Designing a minibinder against a ComF family protein

Our target is a ComF family protein from Chloroflexota. The site we are looking at is a helix near its amino terminus, rich in aromatic side chains and leucines, together with a neighboring patch where arginines and lysines sit among hydrophobic residues.

Here is the target: MPSKGHWEYLFYHLFWTGLDWLYPPNCGGCGKRGFKWCPDCQSNVKLLEDNLCPSCGQSSIHSSICYTCRHHPPVYRAARSWAVFDGPVQQALHRLKYERDVGLGDSLAQFMIELFNSLDWPVDVVVPVPLSSTRMKERGYNQAAFLAKPLALSLGLQYKPEAVQKVRNTRSQVELTAAERRENVKGAFLARTEIVKNCSILIVDDVMTSGATLNSCANALLDAHARQVYCLTFARAKNPQGDGRK

And here is our starting binder, with 94 residues and three helices: DKPEELKEFLEAFYEELMKILKETKDKKERKEVIEGMKDFVAYIKEMLKAMKKDIEEDDDDDDDDDAKMELKMIDIRLEFFDQFEKDVKKLEKQ

In silico complex, binder last:
Amino acid sequence: MPSKGHWEYLFYHLFWTGLDWLYPPNCGGCGKRGFKWCPDCQSNVKLLEDNLCPSCGQSSIHSSICYTCRHHPPVYRAARSWAVFDGPVQQALHRLKYERDVGLGDSLAQFMIELFNSLDWPVDVVVPVPLSSTRMKERGYNQAAFLAKPLALSLGLQYKPEAVQKVRNTRSQVELTAAERRENVKGAFLARTEIVKNCSILIVDDVMTSGATLNSCANALLDAHARQVYCLTFARAKNPQGDGRK
Amino acid sequence: DKPEELKEFLEAFYEELMKILKETKDKKERKEVIEGMKDFVAYIKEMLKAMKKDIEEDDDDDDDDDAKMELKMIDIRLEFFDQFEKDVKKLEKQ
């Protein structure tokens, strides 16, 4: 049994399990009482399982590298998402942001844990994307951390949210100029070398759209000498199918 | 009464964790239990502070009864975990 975080995970588990008993959960997808995730919502989830681009994880014929990744290869080793951002998946992430459901992040992370275990990725450190641009515009708090922490604890991985920070036009950018020899890409992010050097990093976020945020975060980590970077999200946006023309 | 039910749960949770520590006789393992408590409390406090900040920044109308109850429940937990943190620090020194 991995010893890192063993007691922390046990106390975390006892706390949330006790709260669920005291305040029975509502389904993250539809709100039905008595379920963390009801069967009806699960049946409406569009999973991302087969025939995926080996790089970004979107659907791709014969699991070939998709057009976007062929022409604009990302710097991360691979990205995967649990499900399409639609229906009950979309509702669950909305509830996580607005309703502050005390166990919801742990419940959603369980699906990501199952996915991660199927991927056989060598990871040392889990890092949440510091600020999702979508969520920043709406609420300003980081849903990625609510997913990343329970995922890291359950898998016995190190959780280091301070490994990456969002860079602003401040004195930090003066210090970044001194560190510019490590070459930051057009970026909002700076990684801390003392935390990530020679480590395999898992970046966690709630939703992957174009992947630009994940790629920018991965660039910062690689510039800080991380060995490799993988990305895991709860959901992934599909290409728009036009305004109702399906 | 939701606030009172939460306080009773928190007290029972505290007692269970202290029972685990009391029953841990190996000196090395006891130190690991205390460290786990410390790490857990830090995590929960950060989460609660983030939730509180989000509610306060998003809501210009402090008369919203649902928001006021949510803040009260967060404050009860923050108060509990503030005291729990102090207790753990004392145990670490013993």
């Amino acid at each position: 049994m991995p010893s890192k975080g063993h007691w922390e995970y046990l106390f975390y588990h006892l706390f949330w399990t006790g709260l669920d008993w005291l305040y029975p959960p509502n389904c993250g997808g539809c709100g039905k009482r008595g379920f963390k995730w009801c069967p009806d919502c699960q049946s409406n989830v569009k999973l991302l399982e087969d025939n995926l681009c080996p790089s970004c994880g979107q659907s791709s014929i014969h699991s070939s590298i998709c057009y976007t990744c062929r022409h604009h290869p990302p710097v991360y080793r691979a990205a995967r998402s649990w499900a399409v951002f639609d229906g009950p998946v979309q509702q669950a992430l909305h509830r996580l942001k607005y309703e502050r459901d005390v166990g919801l992040g742990d419940s959603l992370a369980q699906f990501m844990i199952e996915l991660f275990n199927s991927l056989d990725w060598p990871v040392d450190v889990v890092v949440p994307v510091p600020l999702s641009s979508t969520r920043m515009k709406e609420r300003g708090y980081n849903q990625a951390a609510f997913l990343a922490k329970p995922l890291a604890l359950s898998l016995g991985l190190q959780y280091k949210p301070e490994a990456v920070q969002k860079v602003r036009n401040t004195r930090s950018q003066v210090e970044l100029t001194a560190a510019e020899r490590r070459e930051n890409v057009k970026g909002a992010f700076l990684a801390r070398t003392e935390i990530v050097k020679n480590c395999s990093i898992l970046i966690v976020d709630d939703v992957m759209t174009s992947g630009a945020t994940l790629n920018s975060c991965a660039n910062a980590l690689l510039d800080a000498h991380a060995r490799q970077v993988y990305c895991l999200t709860f959901a992934r946006a599909k290409n728009p199918q036009g305004d109702g023309r399906k | 009464d939701k606030p009172e039910e939460l306080k009773e749960f928190l007290e029972a949770f505290y007692e269970e964790l202290m029972k685990i520590l009391k029953e841990t006789k190996d000196k090395k393992e006891r130190k690991e239990v205390i460290e786990g408590m410390k790490d857990f409390v830090a995590y929960i406090k950060e989460m609660l502070k983030a939730m509180k900040k989000d509610i306060e920044e998003d809501d210009d109308d402090d008369d919203d009864d649902d928001a006021k109850m949510e803040l009260k429940m967060i404050d009860i937990r923050l108060e509990f975990f503030d005291q729990f943190e102090k207790d753990v620090k004392k145990l670490e020194k013993q």

All the structures and outcomes we will discuss are computed predictions rather than measurements, and real binding may differ. At each step we make one or more swaps in the best design so far, which we call the reference, and compare the result with it.

Step 1. We begin in the binder's second helix with Gly36 to Ala and Ile44 to Met. The glycine only grazes target Trp7, Glu8 and Phe11, while the isoleucine rests on target Phe15 and Trp16. Predicted binding is stronger, and both swaps enter the reference. Ala36 now sits snugly against those three neighbors and target Lys4, and Met44 keeps the isoleucine's partners. The added methyl group plausibly fills a small gap, though we cannot divide the credit between the swaps.

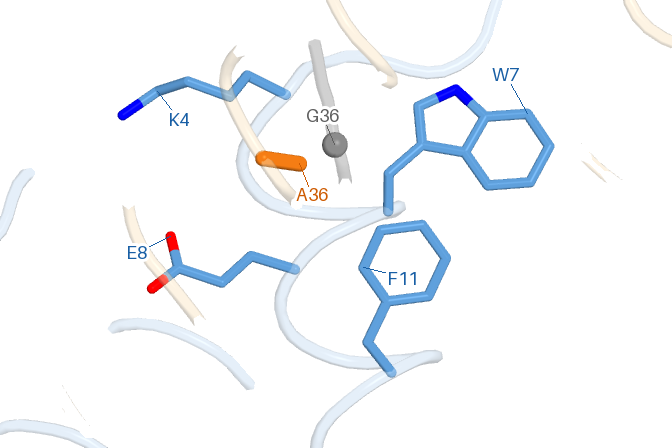
Binder Gly36 to Ala, with the old residue in gray, the new one in orange, and target Lys4, Trp7, Glu8 and Phe11 in blue. Throughout, dashed lines are the polar contacts of just the one model drawn; the text follows the consensus of the predictions, so the two can differ.

Step 2. Next come Phe13 to Gln in the first helix and Leu48 to Phe in the second. Phe13 lies against target Leu14 and Phe15, whereas Leu48 has no lasting contact with the target. The result is a large predicted loss, so we keep neither swap. The binder can no longer be placed reliably, which leaves no new contacts to read. A polar amide is probably a poor substitute for a ring on this oily surface, but either swap could contribute.

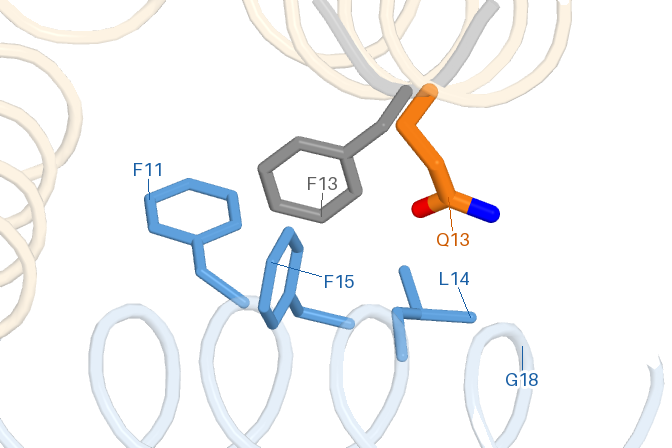
Binder Phe13 to Gln, beside target Phe11, Leu14, Phe15 and Gly18.

Step 3. In the third helix we try Gln83 to Glu, at a position that does not engage the target. The swap is predicted to be neutral, and the reference stands. Glutamate finds no partner either, so its charge is presumably too far away to matter.

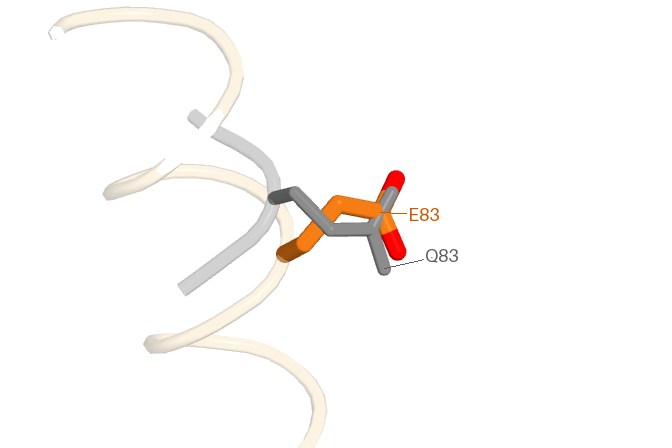
Binder Gln83 to Glu, with no target residue near enough to show.

Step 4. Now we pair Glu35 to Gln, in the second helix, with Asp61 to Trp, in a loop. Glu35 leans on target Lys4, and Asp61 brushes target Arg100. This design underperforms in silico and is set aside. Neither new residue holds on to the target, and binder Glu32 and Ala36 also lose touch with Lys4. Each swap removes a negative charge near a positive one, which may explain the result.

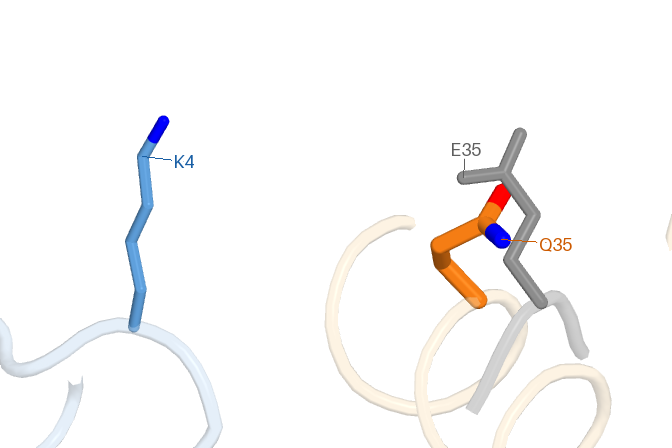
Binder Glu35 to Gln, near target Lys4.

Step 5. Three swaps go into the second helix: Leu48 to Phe, Met51 to Leu and Asp54 to Ser. Leu48 has no regular partner, Met51 skims target Glu99 and Val102, and Asp54 just reaches target Arg139 and Tyr141. Together they are predicted to boost binding, and we carry all three forward. Phe48 meets target Phe15 and Trp16, Leu51 settles against target Arg100 and Val102, and Ser54 hydrogen bonds to the backbone of target Arg139. Binder Asp58 also gains a salt bridge to Arg100. Better packing and the new polar contacts could both be helping.

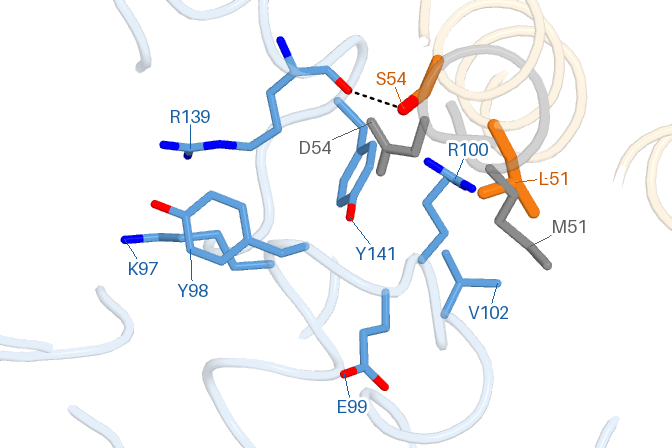
Binder Asp54 to Ser and Met51 to Leu, among target residues including Glu99, Arg100, Val102, Arg139 and Tyr141.

Step 6. In the same helix, consider Ala36 to Arg and Ser54 to Phe. The alanine nestles among target Lys4, Trp7, Glu8 and Phe11, and the serine bonds to the backbone of target Arg139. Predicted binding is much weaker, so the reference stays. No trustworthy arrangement of the complex emerges. Arginine is probably too bulky for the alanine's niche, and a phenylalanine side chain cannot hydrogen bond as serine does.

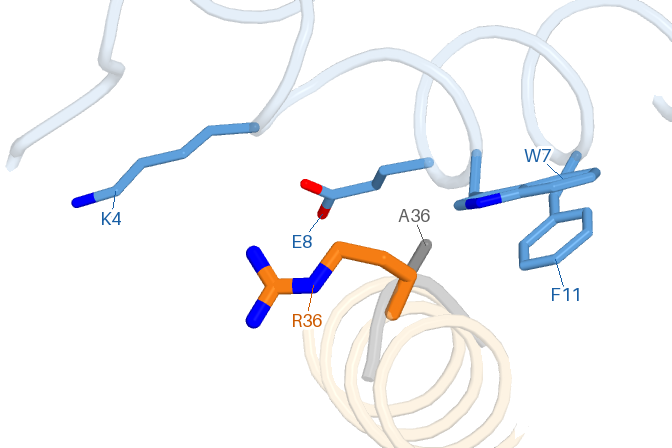
Binder Ala36 to Arg, with target Lys4, Trp7, Glu8 and Phe11.

Step 7. What about Glu29 to Trp, early in the second helix, where the glutamate touches target Met1 and Trp7? Predicted binding is essentially unchanged, and we retain the glutamate. The tryptophan contacts Met1 alone, with some reshuffling elsewhere. A large ring at this edge apparently finds no pocket to fill.

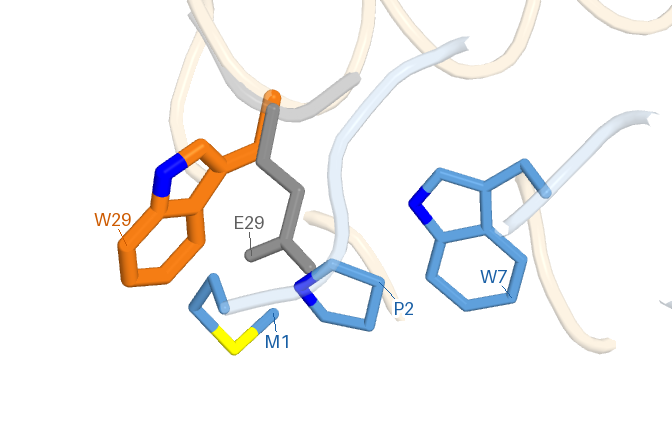
Binder Glu29 to Trp, near target Met1, Pro2 and Trp7.

Step 8. Farther along that helix we make Met37 to Ser and Phe40 to Gly. Both original residues press on target Phe11, and Phe40 also meets target Tyr12 and Phe15. The pair is predicted to be strongly deleterious and is dropped. The binder's position becomes uncertain, likely because so much hydrophobic surface has gone from the middle of the interface. Glycine may also loosen the helix.

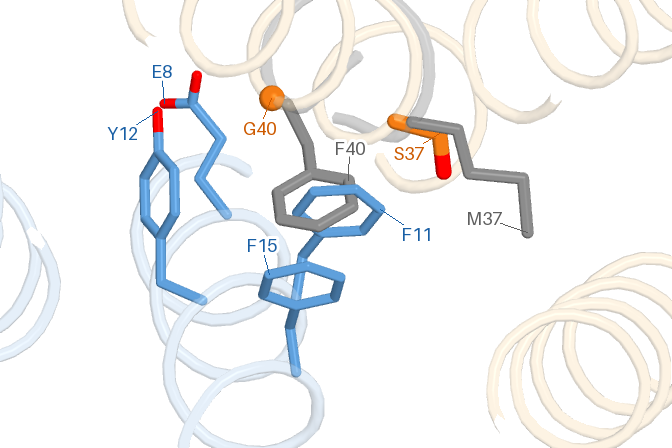
Binder Phe40 to Gly and Met37 to Ser, facing target Glu8, Phe11, Tyr12 and Phe15.

Step 9. Here we combine Glu5 to Gln in the first helix with Asp58 to Ser in the second. Glu5 rests on target Leu22, and Asp58 forms a salt bridge with target Arg100. The design performs about the same in silico, so we keep the reference. Gln5 still meets Leu22, while Ser58 hardly reaches Arg100. That salt bridge seems dispensable, unless the other swap offsets its loss.

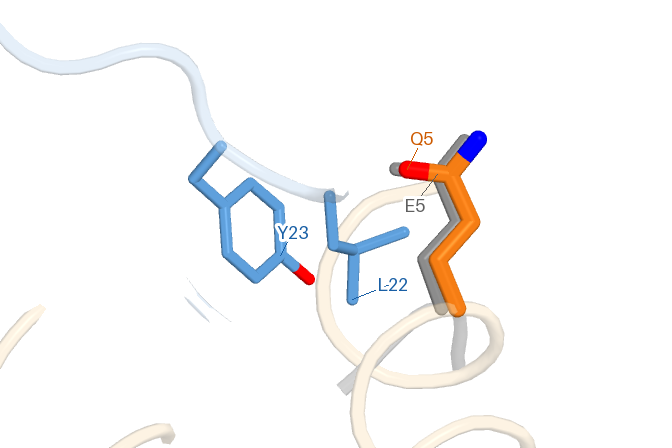
Binder Glu5 to Gln, beside target Leu22 and Tyr23.

Step 10. In the first helix we try Phe9 to Leu and Phe13 to Leu. Phe9 covers target Phe15, Gly18, Leu19 and Leu22, and Phe13 covers target Leu14 and Phe15. These swaps are predicted to diminish binding, and the rings stay. Leu9 no longer reaches Phe15, and Leu13 loses Leu14. Being hydrophobic is apparently not enough here, since the smaller side chains span less of the target helix.

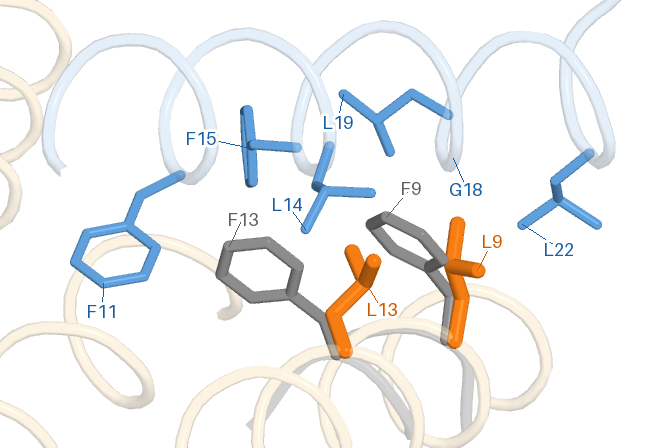
Binder Phe9 to Leu and Phe13 to Leu, along target Phe11, Leu14, Phe15, Gly18, Leu19 and Leu22.

Step 11. Now take Glu5 to Asn with Met47 to Ile. Glu5 contacts target Leu22, while Met47, in the second helix, contacts target Trp16, Val102 and Phe146. We get a predicted gain, and this becomes the reference. Asn5 keeps Leu22, and Ile47 keeps Val102 and Phe146 but gives up Trp16. The contacts do not explain the improvement, or tell us which swap is responsible.

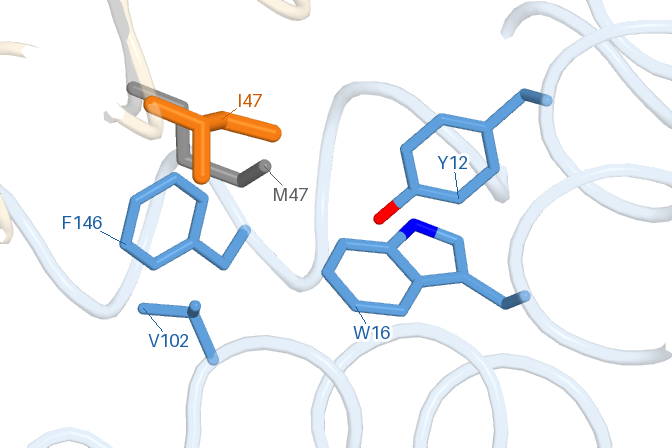
Binder Met47 to Ile, among target Tyr12, Trp16, Val102 and Phe146.

Step 12. We turn to Asp39 to Gln in the second helix. The aspartate makes a salt bridge with target Lys4 but also lies near the negative charge of target Glu8. Predicted binding is weaker, so Asp39 remains. Glutamine lies against Glu8, the salt bridge is gone, and binder Ala36 loses its contact with Lys4. The attraction seems to be worth more than relief from the repulsion.

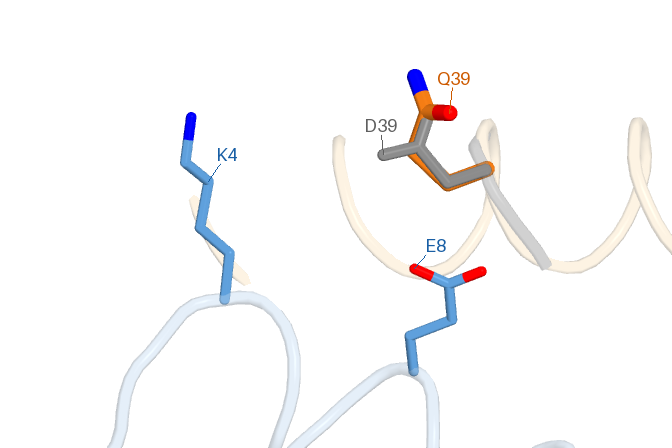
Binder Asp39 to Gln, with target Lys4 and Glu8.

Step 13. This step brings Leu17 to Phe in the first helix, plus Phe48 to Val and Glu57 to Asp in the second. Leu17 touches target Phe11, Phe48 lies on target Phe15 and Trp16, and Glu57 grazes target Lys137. The combination underperforms in silico, and we discard it. Phe17 still meets Phe11, but Val48 and Asp57 make no lasting contact with the target. Losing the ring at position 48 is a plausible cause, though it is not tested alone.

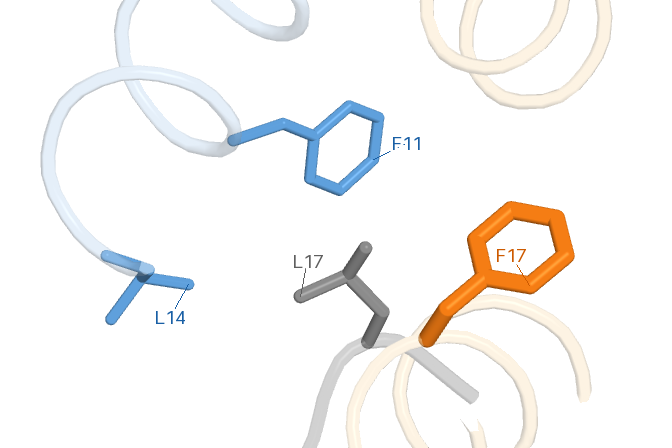
Binder Leu17 to Phe, beside target Phe11 and Leu14.

Step 14. We change Glu57 to Asn by itself, again starting from that glancing contact with target Lys137. The swap is predicted to be beneficial, and we adopt it. Asn57 hydrogen bonds to the backbone of Lys137. Its amide can donate a hydrogen bond as well as accept one, which may suit this target loop better than either acid does.

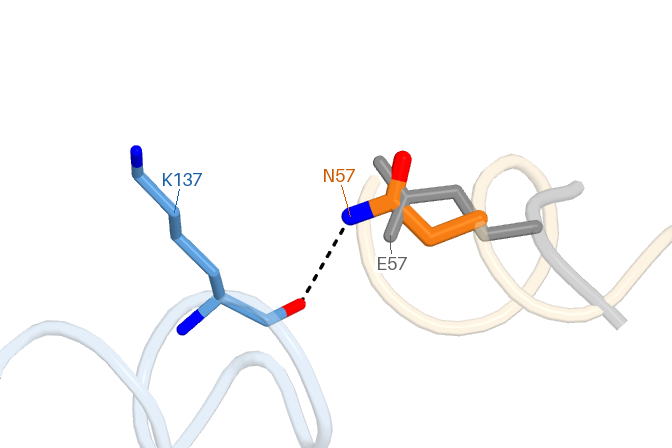
Binder Glu57 to Asn, next to target Lys137.

Step 15. Across the first two helices we make Lys2 to Pro, Phe13 to Gln and Met37 to Leu. Lys2 rests on target Tyr23 and makes a backbone hydrogen bond to it, Phe13 covers target Leu14 and Phe15, and Met37 meets target Phe11. The outcome is a predicted loss, and none is kept. Pro2 preserves the hydrogen bond and Leu37 still meets Phe11, but Gln13 only skims the ring's former partners. Poorer packing at position 13 is the likeliest explanation.

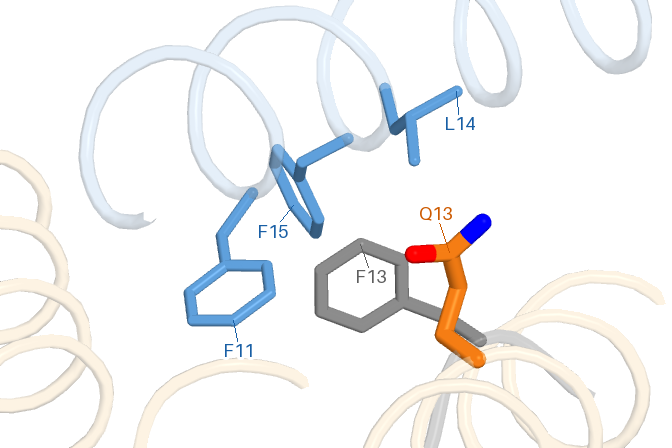
Binder Phe13 to Gln, facing target Phe11, Leu14 and Phe15.

Step 16. We make Phe13 to Gln and Met37 to Leu with Lys2 left in place, again replacing residues that cover target Phe11, Leu14 and Phe15. Predicted binding is far weaker, and the reference holds. Leu37 keeps Phe11 and Gln13 makes only faint contacts, while binder Lys2 loses its bond to target Tyr23 and binder Phe48 leaves target Trp16. The proline therefore seems to have softened the previous loss. Every design with Gln13 fares poorly, which points to that swap without isolating it.

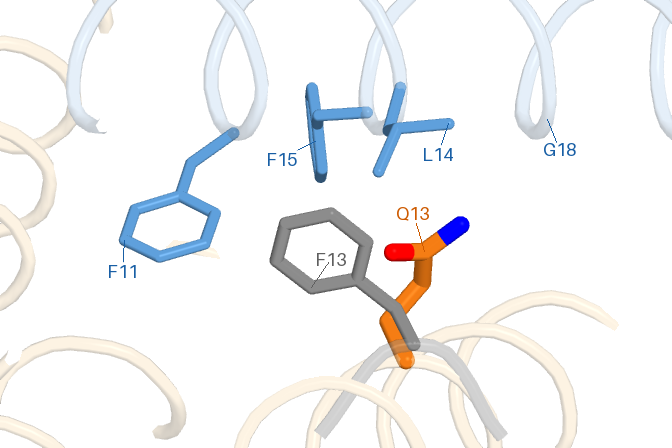
Binder Phe13 to Gln, with target Phe11, Leu14, Phe15 and Gly18.

Our best design is thus the one from step 14, which far outperforms the start in silico. Its new residues are Asn5, Ala36, Met44, Ile47, Phe48, Leu51, Ser54 and Asn57.

Here is its sequence: DKPENLKEFLEAFYEELMKILKETKDKKERKEVIEAMKDFVAYMKEIFKALKKSIENDDDDDDDDDAKMELKMIDIRLEFFDQFEKDVKKLEKQ

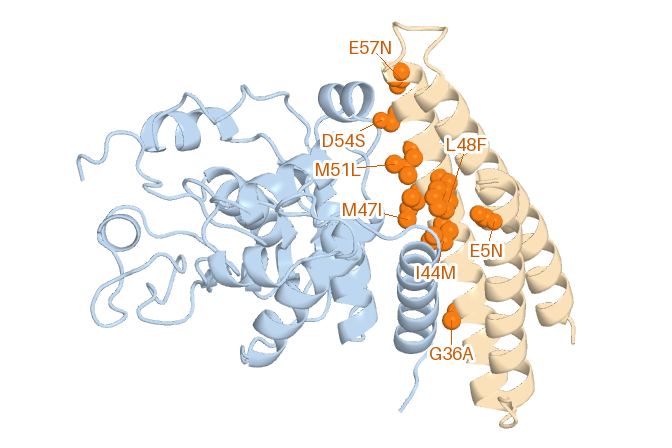
The final complex, with the target in pale blue, the binder in pale orange, and side chains that differ from the start as orange spheres.

So what does this target want from a binder? The predictions favor a broad hydrophobic face against the target helix from Trp7 to Leu22. Binder Phe9, Phe13, Phe40 and Phe48 gather around target Phe15, supported by nonpolar side chains at binder positions 17, 37 and 44. Position 36 appears to suit a small alanine, and the aliphatic residues at 47 and 51 cover target Val102.

Around that core, the predictions favor binder acids at 35 and 39 near target Lys4, and short, neutral hydrogen bonding residues at 54 and 57 facing the backbone of target Arg139 and Lys137. They argue against shrinking the central rings or making them polar, putting bulky residues at 36 and 54, and neutralizing the acids beside target Lys4.